Researcher: A binder at this site on ribulose-phosphate 3-epimerase from the Parcubacteria group faces leucines interspersed with glutamates and lysines. It has to cover greasy surface without stranding charges away from water.

The target is: MRLQAYVLTSLTEIIPAILTDSSDKFRELVHKLEFHTGRIHIDIADGDFVPNKTIKGYNDLREIKSSAQFDVHLMVKRPQEVIKEWFNTQAERFIIHAESDVNLNEIIKDIKERNRKVGLSLNPETYVDKIEQYLNEIDFVQFMTVHPGFQGSNFVNEVVDKISAFHKKYPDIMIMCDGGITSETAPKLVKAGASVLVSGSYIVKSQNFKKAIEELNGAILK

The starting nanobody is: QVQLQESGGGLVQPGGSLRLSCAASGRTDSIDYMSWFRQAPGKEREFVAVAFWSTGSTFYADSVQGRFTVSRDDAKNTVYLQMNSLKPEDTAVYYCAIRLISRYSPILGYWGQGTQVTVSS

Backbone model:
Amino acid sequence: MRLQAYVLTSLTEIIPAILTDSSDKFRELVHKLEFHTGRIHIDIADGDFVPNKTIKGYNDLREIKSSAQFDVHLMVKRPQEVIKEWFNTQAERFIIHAESDVNLNEIIKDIKERNRKVGLSLNPETYVDKIEQYLNEIDFVQFMTVHPGFQGSNFVNEVVDKISAFHKKYPDIMIMCDGGITSETAPKLVKAGASVLVSGSYIVKSQNFKKAIEELNGAILK
Amino acid sequence: QVQLQESGGGLVQPGGSLRLSCAASGRTDSIDYMSWFRQAPGKEREFVAVAFWSTGSTFYADSVQGRFTVSRDDAKNTVYLQMNSLKPEDTAVYYCAIRLISRYSPILGYWGQGTQVTVSS
Repeated sequence: MRLQAYVLTSLTEIIPAILTDSSDKFRELVHKLEFHTGRIHIDIADGDFVPNKTIKGYNDLREIKSSAQFDVHLMVKRPQEVIKEWFNTQAERFIIHAESDVNLNEIIKDIKERNRKVGLSLNPETYVDKIEQYLNEIDFVQFMTVHPGFQGSNFVNEVVDKISAFHKKYPDIMIMCDGGITSETAPKLVKAGASVLVSGSYIVKSQNFKKAIEELNGAILK
Repeated sequence: QVQLQESGGGLVQPGGSLRLSCAASGRTDSIDYMSWFRQAPGKEREFVAVAFWSTGSTFYADSVQGRFTVSRDDAKNTVYLQMNSLKPEDTAVYYCAIRLISRYSPILGYWGQGTQVTVSS
């Protein structure tokens, strides 16, 4: 007797993140990660929105041949000045900071007209009301769980409550979390309502990328 | 579609052992992990154990650590749960679950129909 197993909506997704100022390192990390994940999160920082400065990234990504899908997290002051270069790449989802110097209506519309997905990111200190007017037009919300651009920043526990309250109020909105993802913090975020966890150093500083991803998945199953 | 077939459940006395099996068929060419969950009457489904296909890593719920062992047979796309030192608290329907590697969101998991384990005098 055969019974058909049926999928209920979504499982929590662990997405490795790349943050680098080296084109060679970027290519190396994509190559290492693409066999262990279907999606890679690219952190782009301009040195103005955050103190850190990375590669510009769009030329680098355009030259990559990979079966992975790519998210681009624009930690940049004026994302409208660079977004068109990114439209010439295979990047599927764009993450725009609500705190950026940009007309959010216009950039959301521009991304959607190009058949790409858009999320709005909130820094730990930014209240949800800054983005509530856009929730019907965006594909997800990203909560930063550290202050962006700072290496070694501590996980901001207060954001867990912000996520939980948001999830209760807007249960159909996909929640992505970025920053300080470890086997200890990941379960808290999933319980609060996160569907996607973006993990950088926990994975890319490890001895074995696949094992690190499996540790995170194991932690969130418990 | 993926289909999961659990077997090995039954009635056993406290302190006894059972071995559950779960065979996956259909689209199984890229298994990420297979896992076991359980649900007692009136309670929420809870994690028991997971076996990852790539590295062979395994993880267990605290309540079964040291008593249960999950293992896999890659050639048969099958996961096993060896349950030793069984207690009445282990009584539940045991469900097999599978996650496939996917580059598309949302990430989808599949569940079996479950097999009953009863630990009773």

Modeller: All structures and binding effects here are computed estimates that would need confirming by experiment. Numbering runs sequentially along each chain, not by an antibody scheme. Each design is built from and compared with the reference, the best so far.

Researcher: In CDR2, binder T55 lies against target K210, K211 and E214, hydrogen-bonding to the last. Does T55Y reduce affinity?

Modeller: No, predicted affinity increases, making this the reference. The tyrosine rests on target N208, K210 and K211, and the backbone of binder residues 54 to 57 now hydrogen-bonds to target E214. These gains probably outweigh the lost salt bridge between binder D32 and target K210.

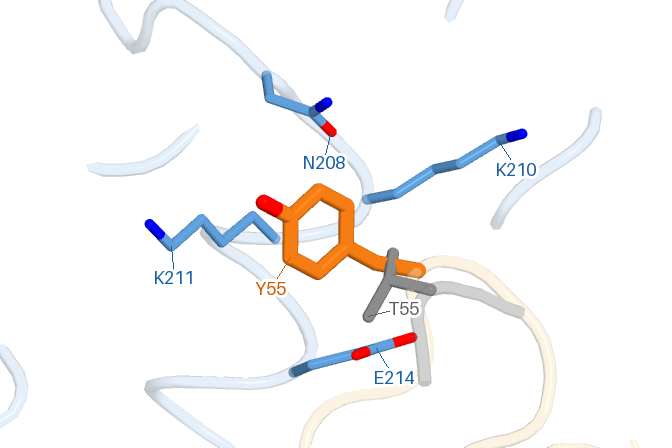
T55Y, with the old side chain gray, the new one orange, and target N208, K210, K211 and E214 blue. Each close-up shows one of several predicted models, with close polar atoms joined by dashes; the discussion ignores those that don't recur across predictions.

Researcher: In CDR3, binder S105 grazes target E13, R39 and R93. Does S105R leave binding unchanged?

Modeller: Yes, modelled binding is about the same, so the reference stays. The arginine approaches the like-charged target R93, but apparently at little net cost.

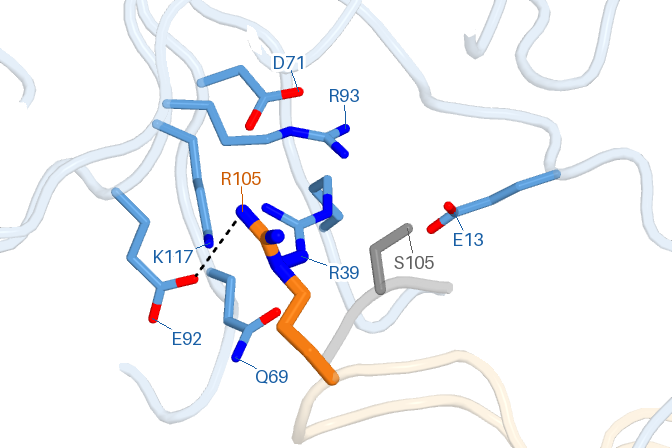
S105R with target E13, R39 and R93.

Researcher: Binder G109, also in CDR3, brushes target V7 and L8. What's the verdict on G109S?

Modeller: Unfavorable: weaker predicted binding. Serine makes only glancing contact with target Y6, V7, T9 and L11, which doesn't explain the loss.

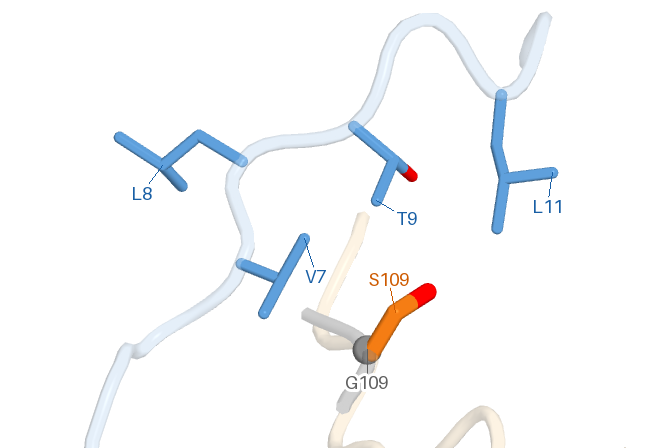
G109S with target V7, L8, T9 and L11.

Researcher: Binder S54 hydrogen-bonds through its backbone to target E214. Does S54K reduce affinity?

Modeller: Yes, predicted affinity falls sharply, and no reliable binding arrangement emerges. Lysine may crowd the turn or be repelled by target K210.

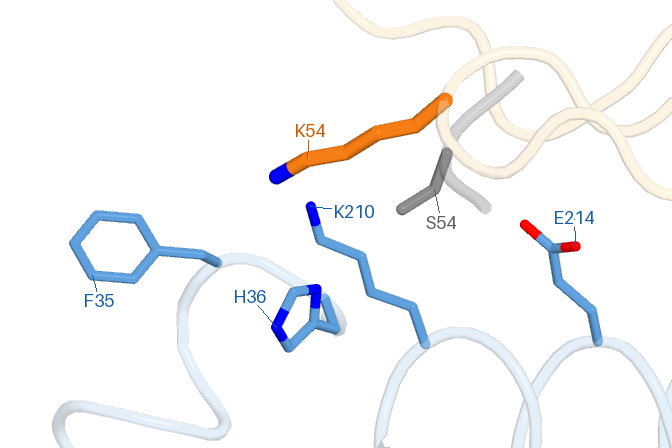
S54K laid onto the earlier design's pose, with target K210 and E214.

Researcher: In CDR2, binder F52 covers target E214, N217 and G218, while CDR3's R103 skims target G38, S67 and Q69. Do F52L and R103K together leave binding unchanged?

Modeller: No, computed binding drops steeply, and the nanobody's placement becomes uncertain. Losing a flat ring against the target helix is a plausible cause, but neither substitution is isolated.

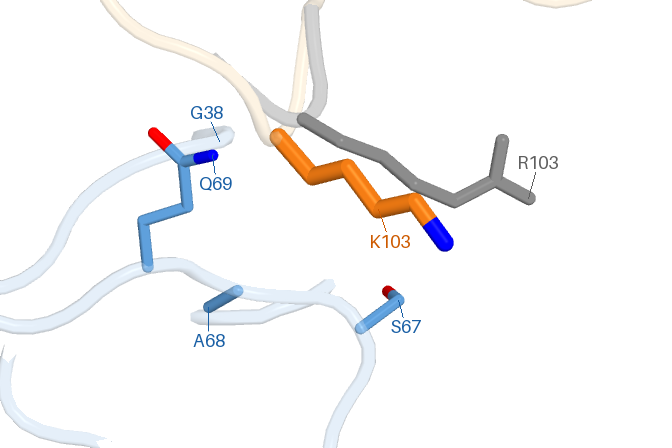
R103K with target G38, S67, A68 and Q69.

Researcher: Binder S105 sits loosely by target E13, R39 and R93, and binder G109 by target V7 and L8. What's the verdict on S105E with G109S?

Modeller: Unfavorable: much weaker predicted binding. The glutamate only brushes target R39, R93, K117 and M174, and the serine's contacts are faint, though binder F59 gains target E215. G109S alone costs less, so the glutamate probably adds harm, for reasons the contacts don't reveal.

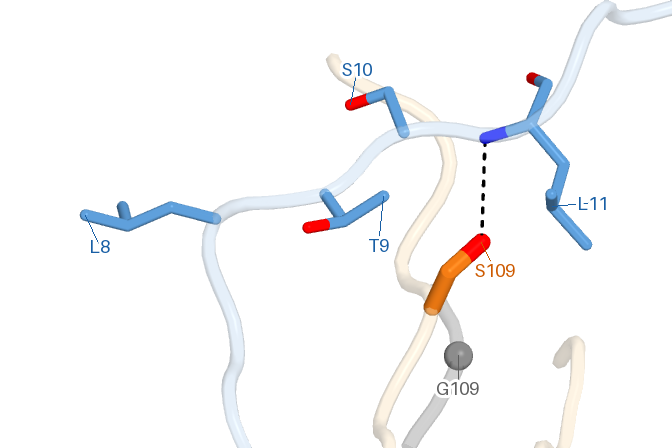
G109S with target L8, T9, S10 and L11.

Researcher: In CDR3, binder I101 just reaches target T37 and G38, and binder Y104 grazes target R39 and Q69. Do I101F and Y104G reduce affinity?

Modeller: No, predicted affinity rises, and both enter the reference. The phenylalanine settles against target H36 and T37, the glycine backbone hydrogen-bonds to target Q69, and binder F59 gains target E215. Added ring packing, a closer backbone approach or both could be responsible.

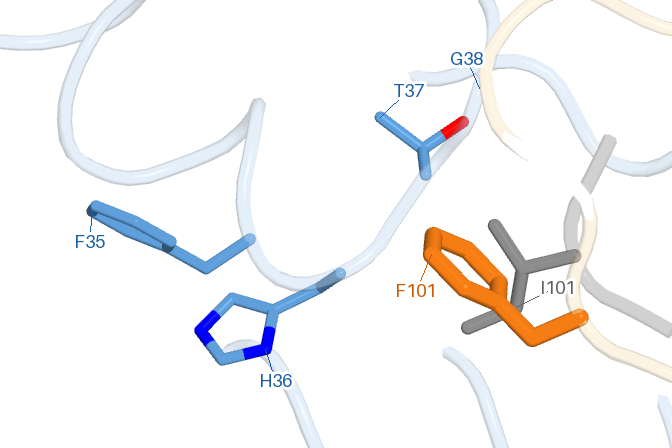
I101F with target F35, H36, T37 and G38.

Researcher: Binder F52 still lies over target E214, N217 and G218. Does F52N leave binding unchanged?

Modeller: No, modelled binding goes far down, with no dependable pose. Having no side chain, target G218 probably offers a flat patch that an aromatic ring covers and a small polar amide cannot.

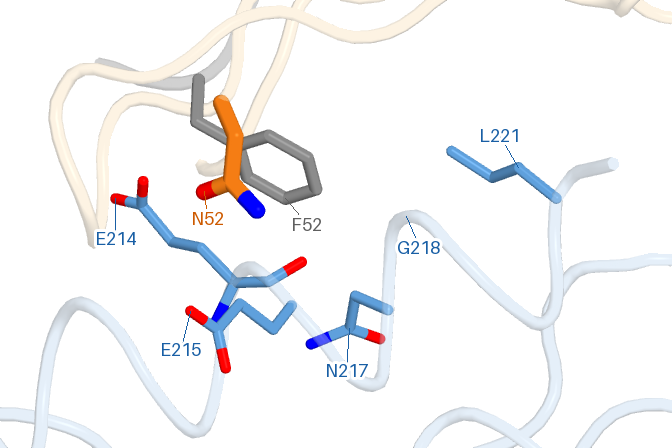
F52N laid onto the earlier design's pose, with target E214, N217 and G218.

Researcher: Binder G109 now lightly contacts target A5, Y6 and L11. What's the verdict on G109R?

Modeller: Unfavorable: binding is predicted to weaken. The arginine lies against target L11 and forms a backbone-to-backbone hydrogen bond with target T9, while binder Y110 and W111 find new contacts. However, binder R99 loses its bond to target N217, and binder F101 and Y110 leave target H36 and A5, respectively. Local gains seem to cost the rest of the loop.

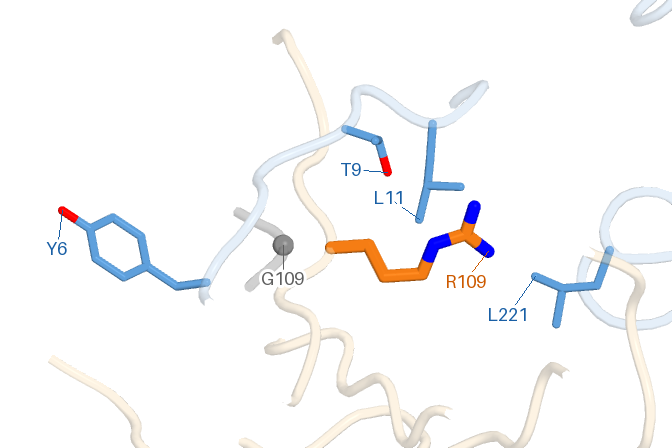
G109R with target Y6, T9, L11 and L221.

Researcher: Binder V50, in CDR2, meets target L221, and binder F101 meets target H36 and T37. Do V50N and F101W reduce affinity?

Modeller: Yes, predicted affinity decreases greatly, leaving no trustworthy pose. Asparagine may suit the leucine poorly, or tryptophan may be too bulky.

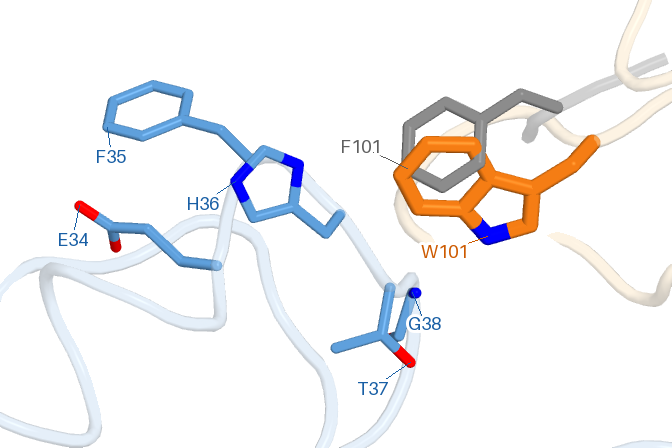
F101W with target H36, T37 and G38.

Researcher: In CDR3, binder I107 rests on target E13, binder L108 has no steady partner, and binder G109 skims target A5, Y6 and L11. Do I107P, L108R and G109L leave binding unchanged?

Modeller: No, computed binding goes up, and all three join the reference. Proline keeps the contact with target E13, arginine has no lasting partner, and leucine nestles against target S10 and L11. The pose shifts: binder Y33 hydrogen-bonds to the target S10 backbone, and the binder's framework residues F37 and R45 meet target Y6. Binder G104, Y110 and W111 lose target Q69, A5 and L8, respectively. Leucine's nonpolar packing and proline's stiffness may both help, but the credit can't be divided.

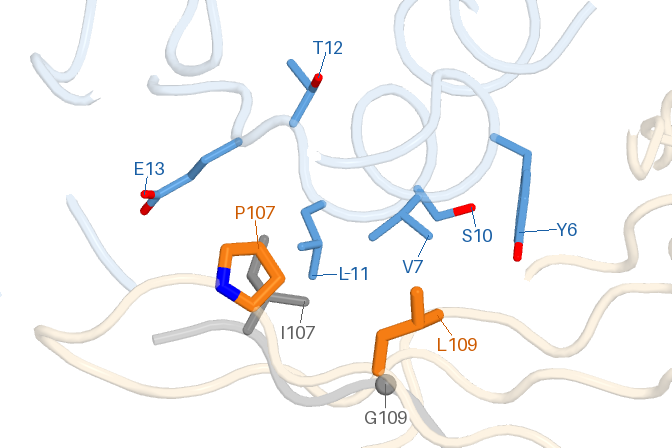
G109L and I107P with target S10, L11 and E13.

Researcher: Binder S57 holds target E214 through backbone and side-chain hydrogen bonds, and binder G104's backbone now bonds to target R39. What's the verdict on S57W with G104S?

Modeller: Unfavorable: far weaker predicted binding. Tryptophan leans on target K211 instead, and serine merely grazes target Q69. In the shifted pose, binder D32 regains target K210 but nears the like-charged target E214, and binder Y33, F37 and R45 lose their recent gains. Losing either position's hydrogen bonds could be the cause.

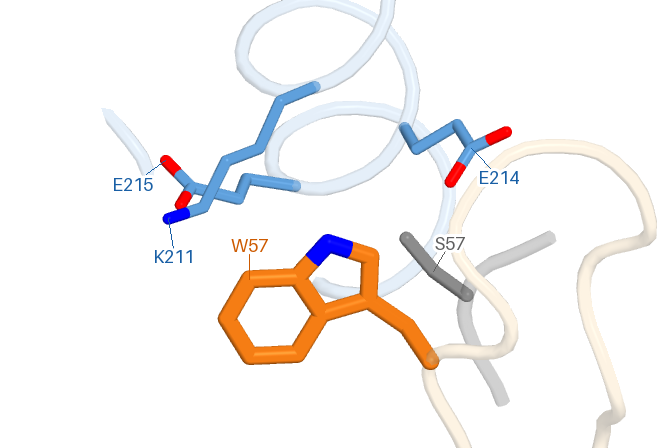
S57W with target K211, E214 and E215.

Researcher: In CDR1, binder Y33 bonds to target S10 and touches target L221. Binder Y55 covers target N208, K210 and K211 and bonds to target E214. Do Y33V and Y55R reduce affinity?

Modeller: Yes, expected affinity falls a long way, and no clear pose remains. Valine lacks tyrosine's reach and hydroxyl, while arginine brings positive charge toward the lysines. Either might explain it.

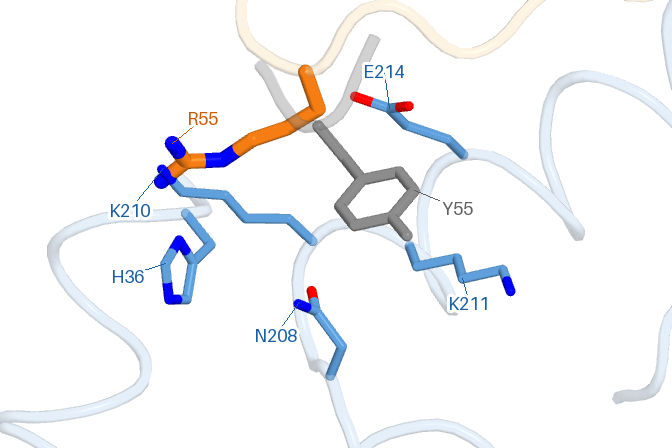
Y55R laid onto the earlier design's pose, with target N208, K210, K211 and E214.

Researcher: Binder S57 bonds to target E214, binder G104 bonds to target R39, and binder L109 covers target S10 and L11. Do S57G, G104R and L109S leave binding unchanged?

Modeller: No, modelled binding declines heavily, without a settled pose. Possible causes include the missing hydroxyl at binder position 57, repulsion from target R39 and lost leucine packing.

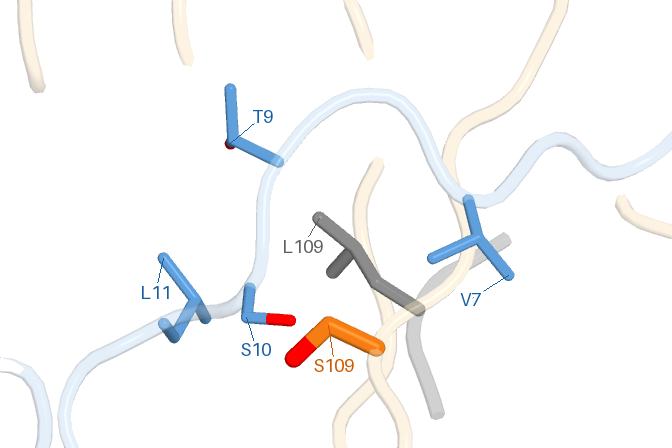
L109S with target V7, T9, S10 and L11.

Researcher: Starting from those same contacts with target R39, S10 and L11, what's the verdict on the reversions G104Y and L109G?

Modeller: Unfavorable: weaker predicted binding. Tyrosine just reaches target Q69, and glycine skims target Y6, V7, L8 and L11. The pose shifts, parting binder F37 and R45 from target Y6, and binder R99 from target S10. This suggests that at least one of binder G104 and L109 matters.

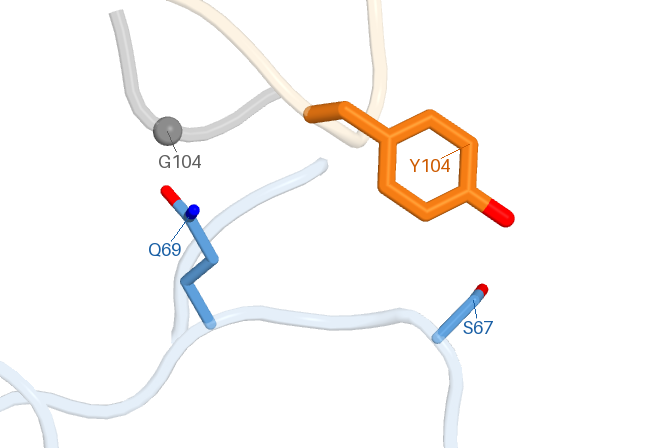
G104Y, with the old binder laid onto the new pose, near target S67 and Q69.

Researcher: Which design comes out best overall?

Modeller: The one carrying T55Y, I101F, Y104G, I107P, L108R and G109L. Its predicted binding is far better than the start's, and its interface is confidently modelled.

Its sequence is: QVQLQESGGGLVQPGGSLRLSCAASGRTDSIDYMSWFRQAPGKEREFVAVAFWSYGSTFYADSVQGRFTVSRDDAKNTVYLQMNSLKPEDTAVYYCAIRLFSRGSPPRLYWGQGTQVTVSS

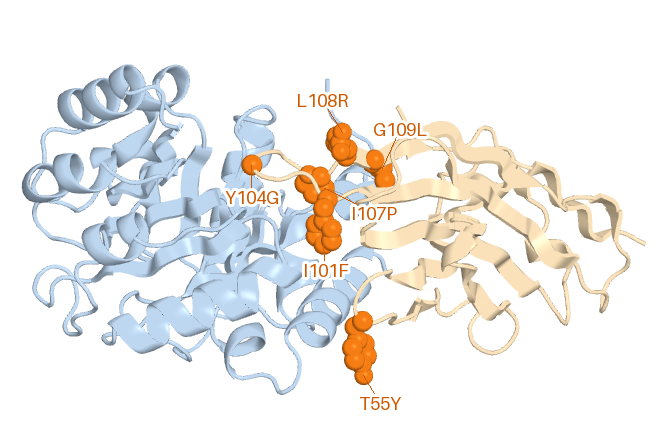
The whole final complex, with the target pale blue, the binder pale orange and side chains that differ from the start as orange spheres.

Researcher: What does this target want from a binder?

Modeller: The predictions favor a compact CDR2 turn, with binder S54, G56 and S57 offering hydrogen bonds to target E214. Around it, the aromatic binder residues F52, Y55 and F59 cover the target helix, while binder Y33, F47 and V50 give target L221 nonpolar company.

In CDR3, they favor binder R99 linking target S10, T12 and N217, glycine at 104 near target R39, proline at 107 against target E13, and leucine at 109 on target S10 and L11. The evidence for those substitutions comes only from combinations. Binder F37, R45 and W111 add framework packing around target Y6.

They disfavor lysine at binder position 54, giving up the ring at 52, and serine or arginine at 109. Added contacts appear worthwhile only when they outweigh those displaced elsewhere.